# A helical minibinder against a DUF386 protein from Ancylomarina

The target is a DUF386 domain-containing protein from the bacterium Ancylomarina, and the sequence used here may represent a single domain of it. Its binding site is built mainly from strands and loops, with a short helical segment, and mixes aromatic, polar and charged side chains. All structures and binding outcomes described here were computed, and none was measured in an assay.

Target sequence: MIIDKIENLNIYKNLSDRLAKGIEYINNSDFSKIDLGTYQIEGDDVFAMVQEYNTRKIEDCKLEGHSKYIDIQYLIAGEEHIGLTSKTNQELEVRNDEGDYAFYKGDSTLFKFDQAVFGIFFPDDLHMPCVGLNQISKVRKVVVKVRI

Starting binder, 70 residues: GRPMTEQERTLLGELERLLEEARRNPRLDAGRKLRRAGRTMYQFYTNVGDEDVAERAVRIHAAALEALRQ

The two are predicted to dock like this:
């Protein structure tokens, strides 16, 4: 998993051509003018979801993983904590192959995300987004999906 | 209940368009339609807490899956 300052995002273009296209989308988009929804960048190989939601108590949040896509996650507005852990032997609770998601039981380490940082989560990087610790807050987020 | 959020309206609208497309031409790009459905329901499960909206989403999703299977 990669967690870094947003000003360092371009360093990670070197990992693959598809990841570079996802990073360029984030750099070149004026998210103040982009509505919620799903946007194709390169067919099904690279696409973005622009989302808006309220954070929840940690017990209502789900630890998740994706097997076919890498996530690039950047908070356009607001803040949340994301629980992070490597996939090892966690108990699988739910799996949906078409949606490319699975939910797991397990502990995680919380990391605060806001406009200063981004995350890149590979298939073995389990993440539990949407966590509000002291209060519910509104988050606007872009998630770029990059096919392995 | 309360007015739907923009996210709830966007996600329900996507499911309704998917159902319409699935009924109109169930064999065209059926795999891609299944993936769209799964990605949309993922967002409901992770980002939407309103029970009435979730129940509507489950019903539309089930109808879309049935249409895709004939």

The binder's helix 1 lay against target Leu36, Gln51 and Glu52, while helix 2 reached from target Asp44 and Glu98 to Tyr53 and Phe103. Each trial was built on the running best, which at first was the starting design.

## Helix 2 and the surface from Asp44 to Tyr101

Trial 1 combined Gln7Lys + Arg32Glu + Tyr42Ile, and the binder was predicted to be greatly impaired in binding. Binder Gln7 had rested against target Leu36, Gln51 and Glu52, and Arg32 had formed a salt bridge with target Asp44. Binder Tyr42 had hydrogen-bonded to target Glu64 and touched His66 and Tyr101. The variant could not be placed reliably on the target. Putting an acid near Asp44 and removing the tyrosine ring were both plausible causes, but the edits could not be separated.

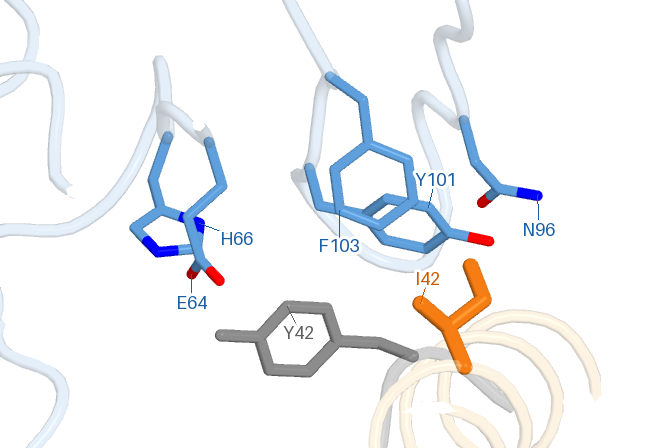
Tyr42Ile laid onto the earlier design's pose near target Glu64, His66 and Tyr101, with the old side chain gray, the new one orange and target residues blue. The close-ups each come from a single predicted structure, whose polar contacts are dashed; a bond that most other predictions lack is treated as absent in the text.

In trial 2, with Arg32Gln + Leu34Ile + Val48Arg, predicted recognition of the target deteriorated sharply, and no dependable binding mode emerged. Glutamine could not supply the charge with which binder Arg32 had paired with target Asp44. Binder Leu34 had lain against target Glu98, and Val48, in a loop, had only grazed target Arg56. An arginine there might have been repelled by Arg56, although no single edit could be blamed.

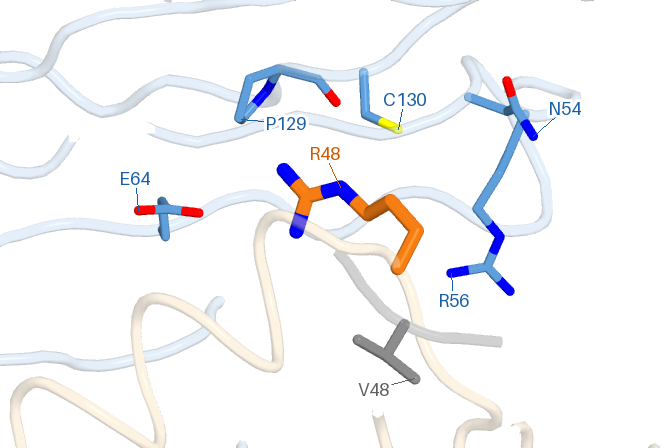
Val48Arg, with target Asn54, Arg56 and Glu64.

When the binder underwent Arg35His in trial 3, its complex was predicted to form far less readily. Arg35, on helix 2, had made a salt bridge with target Asp44 and leaned on Glu98, whereas the variant found no convincing position. Histidine is shorter and mostly uncharged at neutral pH, so this acidic region probably called for arginine's reach and charge.

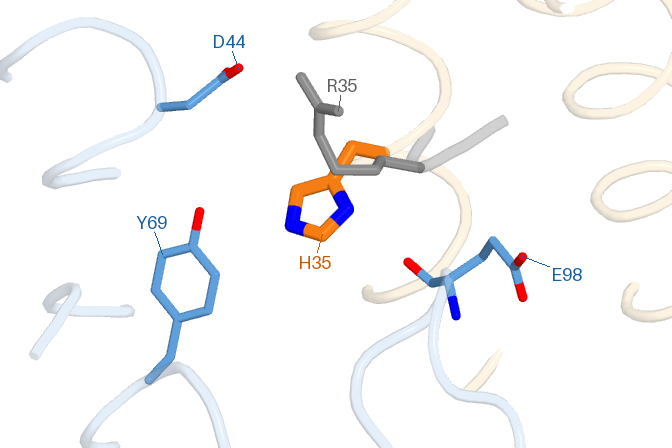
Arg35His, with target Asp44, Tyr69 and Glu98.

Trial 4 made Tyr42Val alone, and the running best was by far the better predicted binder of the two. The variant's placement was uncertain. Valine has neither a hydroxyl for target Glu64 nor a broad ring to set against His66 and Tyr101, and the loss of either or both could have mattered.

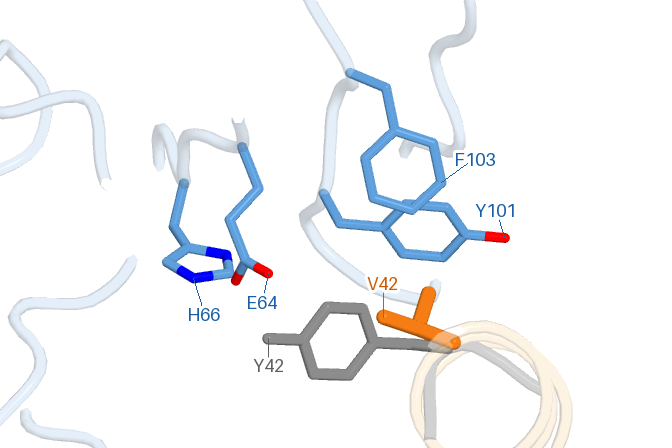
Tyr42Val laid onto the earlier design's pose, with target Glu64, His66, Tyr101 and Phe103.

## Helix 1 and the aromatic contacts

In the simulations of trial 5, the Gln7Glu + Thr10Val + Tyr42Phe variant bound much less favorably than the running best, with no well-defined complex. Phenylalanine kept the ring at binder position 42 but lacked the hydroxyl for target Glu64. Glu7 brought a negative charge near target Glu52, and Val10 replaced a threonine that had touched target Leu36. With these changes made together, the value of the hydroxyl remained unsettled.

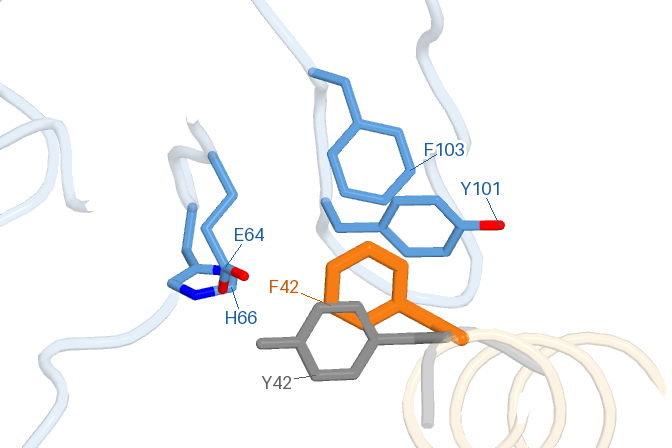
Tyr42Phe laid onto the earlier design's pose, with target Glu64, His66, Tyr101 and Phe103.

Carrying Tyr45Phe in trial 6, the binder was severely impaired in predicted binding and had no trustworthy orientation on the target. Tyr45, on helix 2, had nestled against target Tyr101 and Phe103. Phenylalanine might have been expected to do the same, and no hydrogen bond to the target had been seen for the hydroxyl. The contacts therefore did not explain the loss.

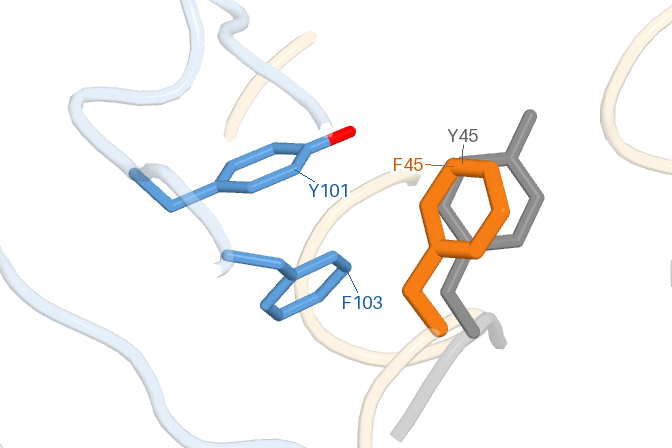
Tyr45Phe, with target Tyr101 and Phe103.

With Gln7Val in trial 7, computed recognition fell steeply, and the binder again could not be positioned with confidence. Gln7 had extended from helix 1 across target Leu36, Gln51 and Glu52. Valine is short, branched and nonpolar, and probably could not match the reach and neutral amide of glutamine on this partly polar surface.

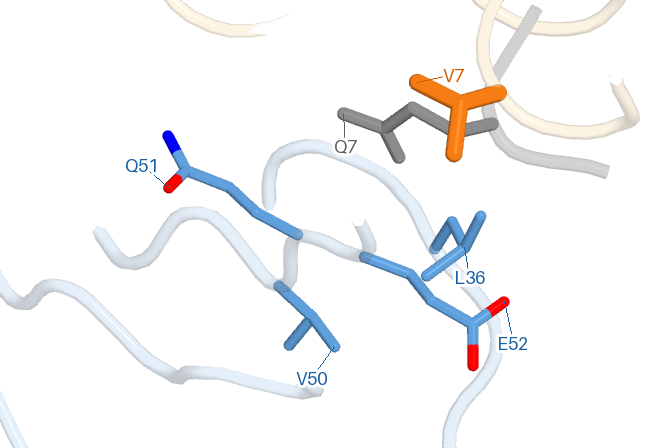
Gln7Val, with target Leu36, Val50, Gln51 and Glu52.

## Helix 2 beside Asn96 and Tyr53

Trial 8 introduced Gly38Asp, and the complex was predicted to form more readily. Gly38, in helix 2, had made only glancing contact with target Asn96, Gly99 and Tyr101. The aspartate hydrogen-bonded to Asn96 and fitted against both Asn96 and Glu98. That new bond was the likely benefit, despite the neighboring acid and the loss of the salt bridge between binder Arg39 and target Asp44. The variant became the running best.

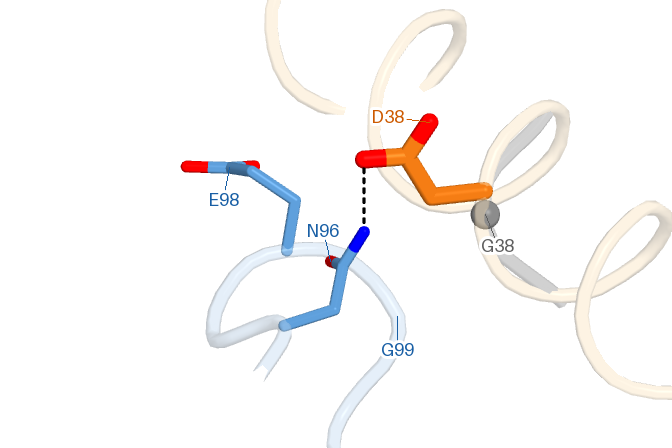
Gly38Asp, with target Asn96, Glu98 and Gly99.

Of the running best and the Asn47Ile variant of trial 9, the better predicted binder was the variant. Asn47, at the end of helix 2, had touched target Tyr53, and isoleucine lay against both Tyr53 and Gln51. A nonpolar side chain plausibly suited the aromatic ring better. Elsewhere, binder Gln7 gained a hydrogen bond to the backbone of target Glu52, and binder Arg36 gained a salt bridge with target Asp44, so some of the benefit may have been indirect. Asn47Ile was carried forward with Gly38Asp.

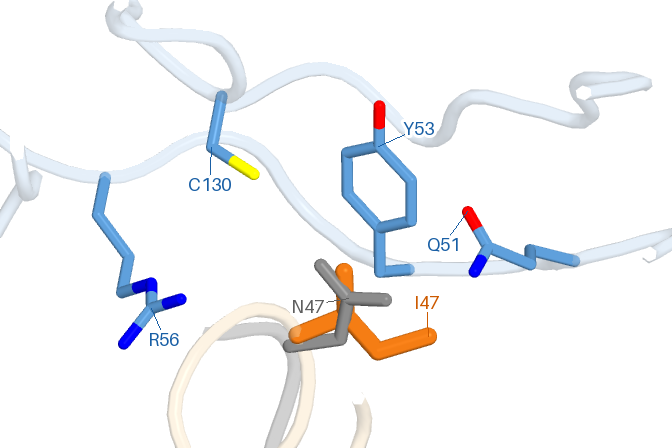
Asn47Ile, with target Gln51, Tyr53, Arg56 and Cys130.

In trial 10, the Gln7Ile + Arg35Phe + Tyr42Leu variant bound far less favorably in simulation and adopted no reliable pose. All the new side chains were nonpolar. They could not reproduce the hydrogen bonds from binder Gln7 to the target Glu52 backbone and from Tyr42 to target Glu64, or the positive charge of Arg35 beside target Glu98. Each position had already proved sensitive alone, so any of the edits might have sufficed.

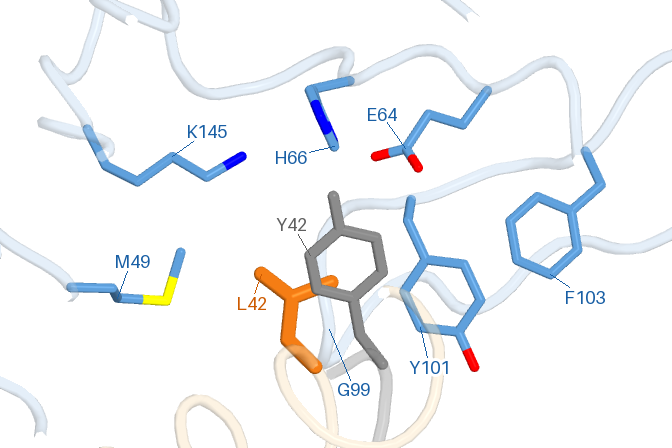
Tyr42Leu, with target Glu64, His66, Tyr101 and Phe103 among the surrounding residues.

## The rim of the interface and the binder's scaffold

Carrying Glu6Arg in trial 11, the binder was essentially unchanged in predicted binding. Glu6, on helix 1, had touched target Leu36 while sitting near the like charges of Asp35 and Glu52. Arginine kept the Leu36 contact and formed a salt bridge with Asp35, but came close to target Arg140. With both charges present on this part of the target, gain and penalty may have canceled. The edit was not retained.

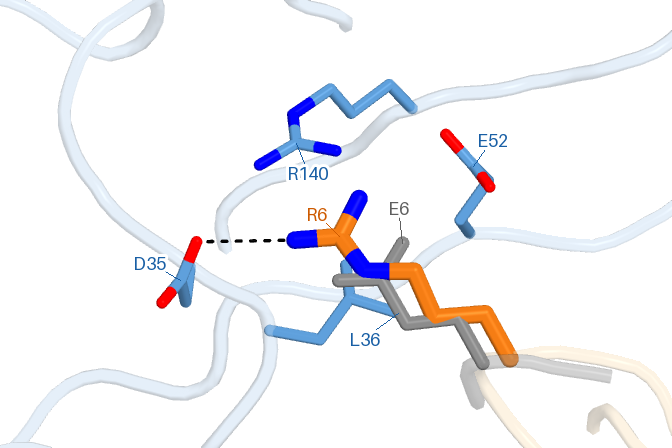
Glu6Arg, with target Asp35, Leu36, Glu52 and Arg140.

Trial 12 made Glu14Tyr + Leu34Phe + Ile47Val, and predicted recognition deteriorated greatly, leaving the binding mode unresolved. Binder Glu14, on helix 1, had hydrogen-bonded to the side chain and backbone of target Thr38, an arrangement that a bulky tyrosine was unlikely to preserve. Phe34 put a larger group beside target Glu98, and Val47 shortened the side chain facing target Gln51 and Tyr53. The trial did not distinguish among these changes.

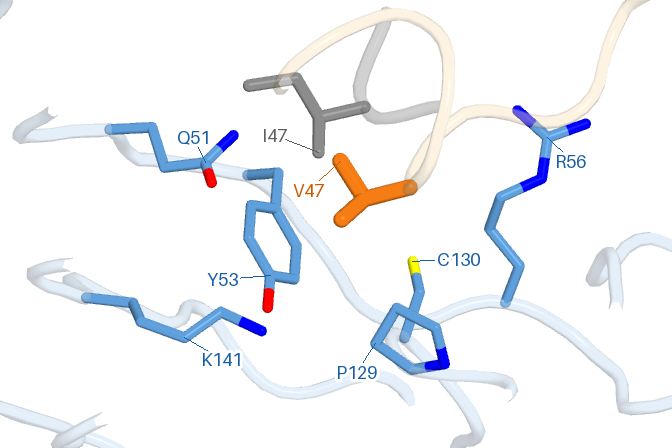
Ile47Val, with target Gln51, Tyr53, Arg56 and their neighbors.

When the binder underwent Leu18Ile + Leu34Ile + Ala54Ile in trial 13, its complex was expected to form more readily, and all three edits entered the running best. Ile34 touched target Glu98 as leucine had, while positions 18 and 54, in helices 1 and 3, made no persistent target contact before or after. Binder Arg39 regained its salt bridge with target Asp44. However, binder Gln7 lost contact with target Gln51, Arg32 with Asp44, and Arg35 with Glu98.

These shifts did not clearly explain the gain. Altered packing within the binder may have repositioned its helices, but no edit could be credited individually. The tolerance of Leu34Ile here did suggest that the loss in trial 2 had come from Arg32Gln, Val48Arg or both.

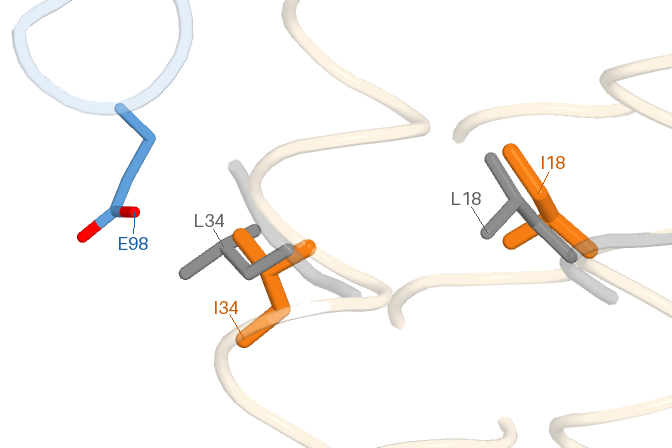
Leu34Ile and Leu18Ile, with target Glu98.

## Contacts around Tyr53, Leu36 and Asn96

Trial 14 made Ile47Val alone, and neither it nor the running best was clearly the better predicted binder. Valine still met target Tyr53 but no longer reached Gln51. Meanwhile, binder Gln7 touched target Gln51 again, Arg35 touched Glu98, and Arg39 touched Gly99. A branched nonpolar group against Tyr53 thus appeared sufficient, which pointed to Glu14Tyr or Leu34Phe as the likelier problem in trial 12. Ile47 was kept.

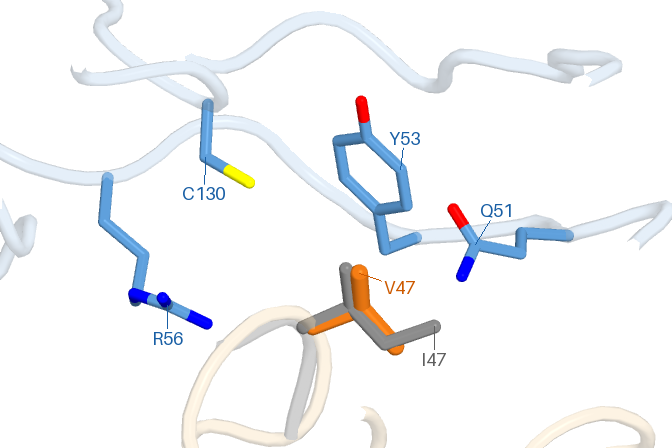
Ile47Val, with target Gln51, Tyr53, Arg56 and Cys130.

In the simulations of trial 15, the Thr10Val variant bound about as favorably as the running best. Both side chains rested on target Leu36, and binder Arg39 picked up a contact with target Gly99. Threonine and valine have nearly the same shape, so shape seemed to count for more here than the hydroxyl. This also made Thr10Val an unlikely cause of the loss in trial 5. The edit was not carried forward.

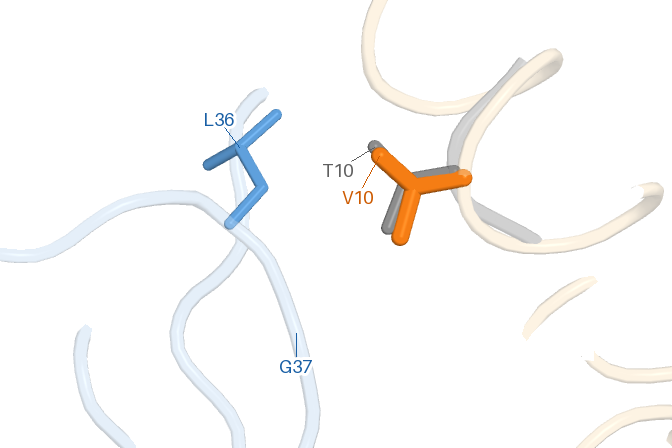
Thr10Val, with target Leu36 and Gly37.

Carrying Asp38Ser in trial 16, the binder was strongly impaired in predicted binding. Serine still touched target Glu98 but lost both the hydrogen bond and the close fit to Asn96. Together with the earlier comparison against glycine, this suggested that position 38 needed a polar side chain long enough to engage Asn96. Asp38 stayed.

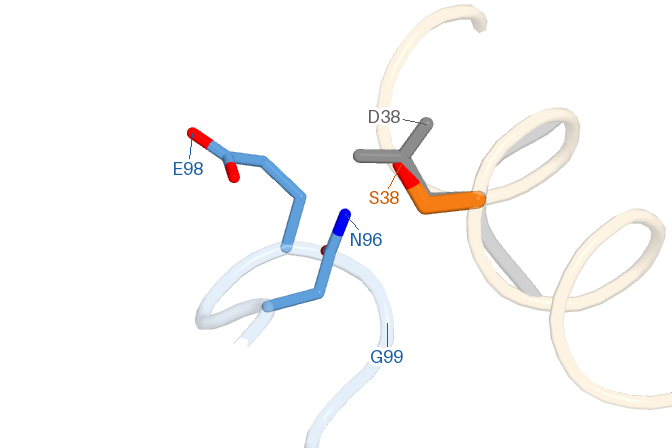
Asp38Ser, with target Asn96, Glu98 and Gly99.

With Gln7His + Tyr42Asp + Val48Gln in trial 17, modeled recognition worsened greatly, and no credible complex was obtained. Histidine replaced the binder glutamine that had touched target Leu36 and bonded to the Glu52 backbone. Aspartate removed the ring at position 42 and put a negative charge near target Glu64, while Gln48 altered a marginal contact with target Arg56. The changes at positions 7 and 42 were the likelier causes, although neither was isolated.

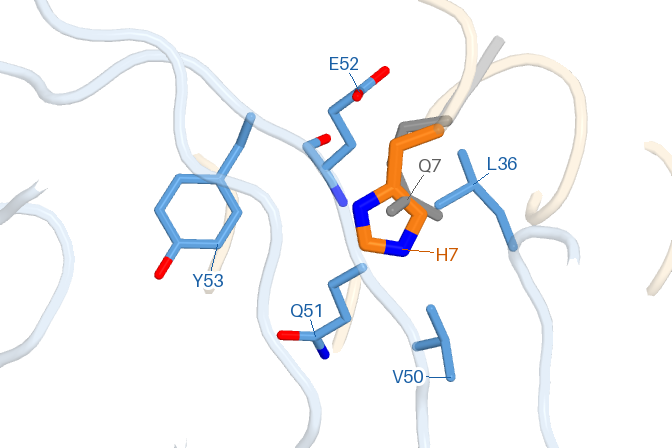
Gln7His laid onto the earlier design's pose, with target Leu36, Gln51, Glu52 and Tyr53.

## What the target wants from a binder

The best design overall came from trial 13 and carried Leu18Ile + Leu34Ile + Gly38Asp + Asn47Ile + Ala54Ile. It was predicted to bind far better than the starting design, through a confidently modeled interface.

Final sequence: GRPMTEQERTLLGELERILEEARRNPRLDAGRKIRRADRTMYQFYTIVGDEDVIERAVRIHAAALEALRQ

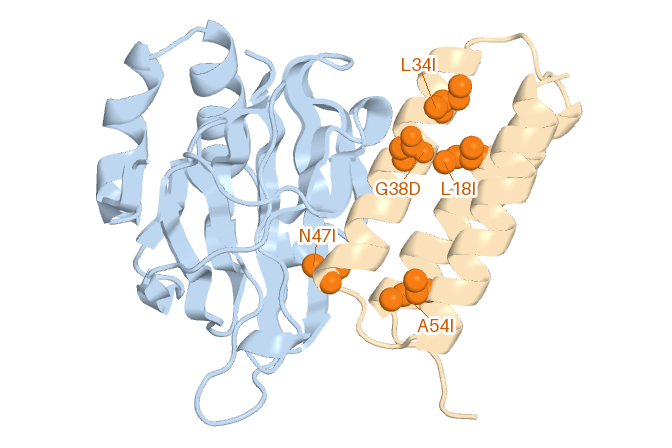
The final complex, with the target pale blue, the binder pale orange and the side chains that differ from the start as orange spheres.

The predictions favored an interface carried mainly by helix 2. At one end, they favored a long, positive Arg35 toward target Asp44 and an aspartate at position 38 to hydrogen-bond with target Asn96. Further along, they favored Tyr42 against target Glu64, His66 and Tyr101, Tyr45 against Tyr101 and Phe103, and isoleucine or valine at position 47 against Tyr53.

Other helix 2 contacts were present but were never tested by an edit. Binder Arg39 paired with target Asp44 and bonded to Tyr69, Gln43 bonded to Gln51, and Thr46 made a backbone hydrogen bond with Arg56. On helix 1, the predictions favored Gln7 beside target Leu36 and Glu52, while accepting glutamate or arginine at position 6 and threonine or valine at position 10. The isoleucines at 18, 34 and 54 were favored only as a set.

The predictions argued against shrinking Asp38, exchanging Arg35 for histidine, removing the Tyr45 hydroxyl, or putting valine at position 7 or 42. Every variant that replaced Gln7, Arg32 or Tyr42 fared much worse, although most carried other edits and Arg32 was never changed alone. Broadly, they favored keeping the polar and aromatic contacts intact, with nonpolar packing at the Tyr53 end of the site.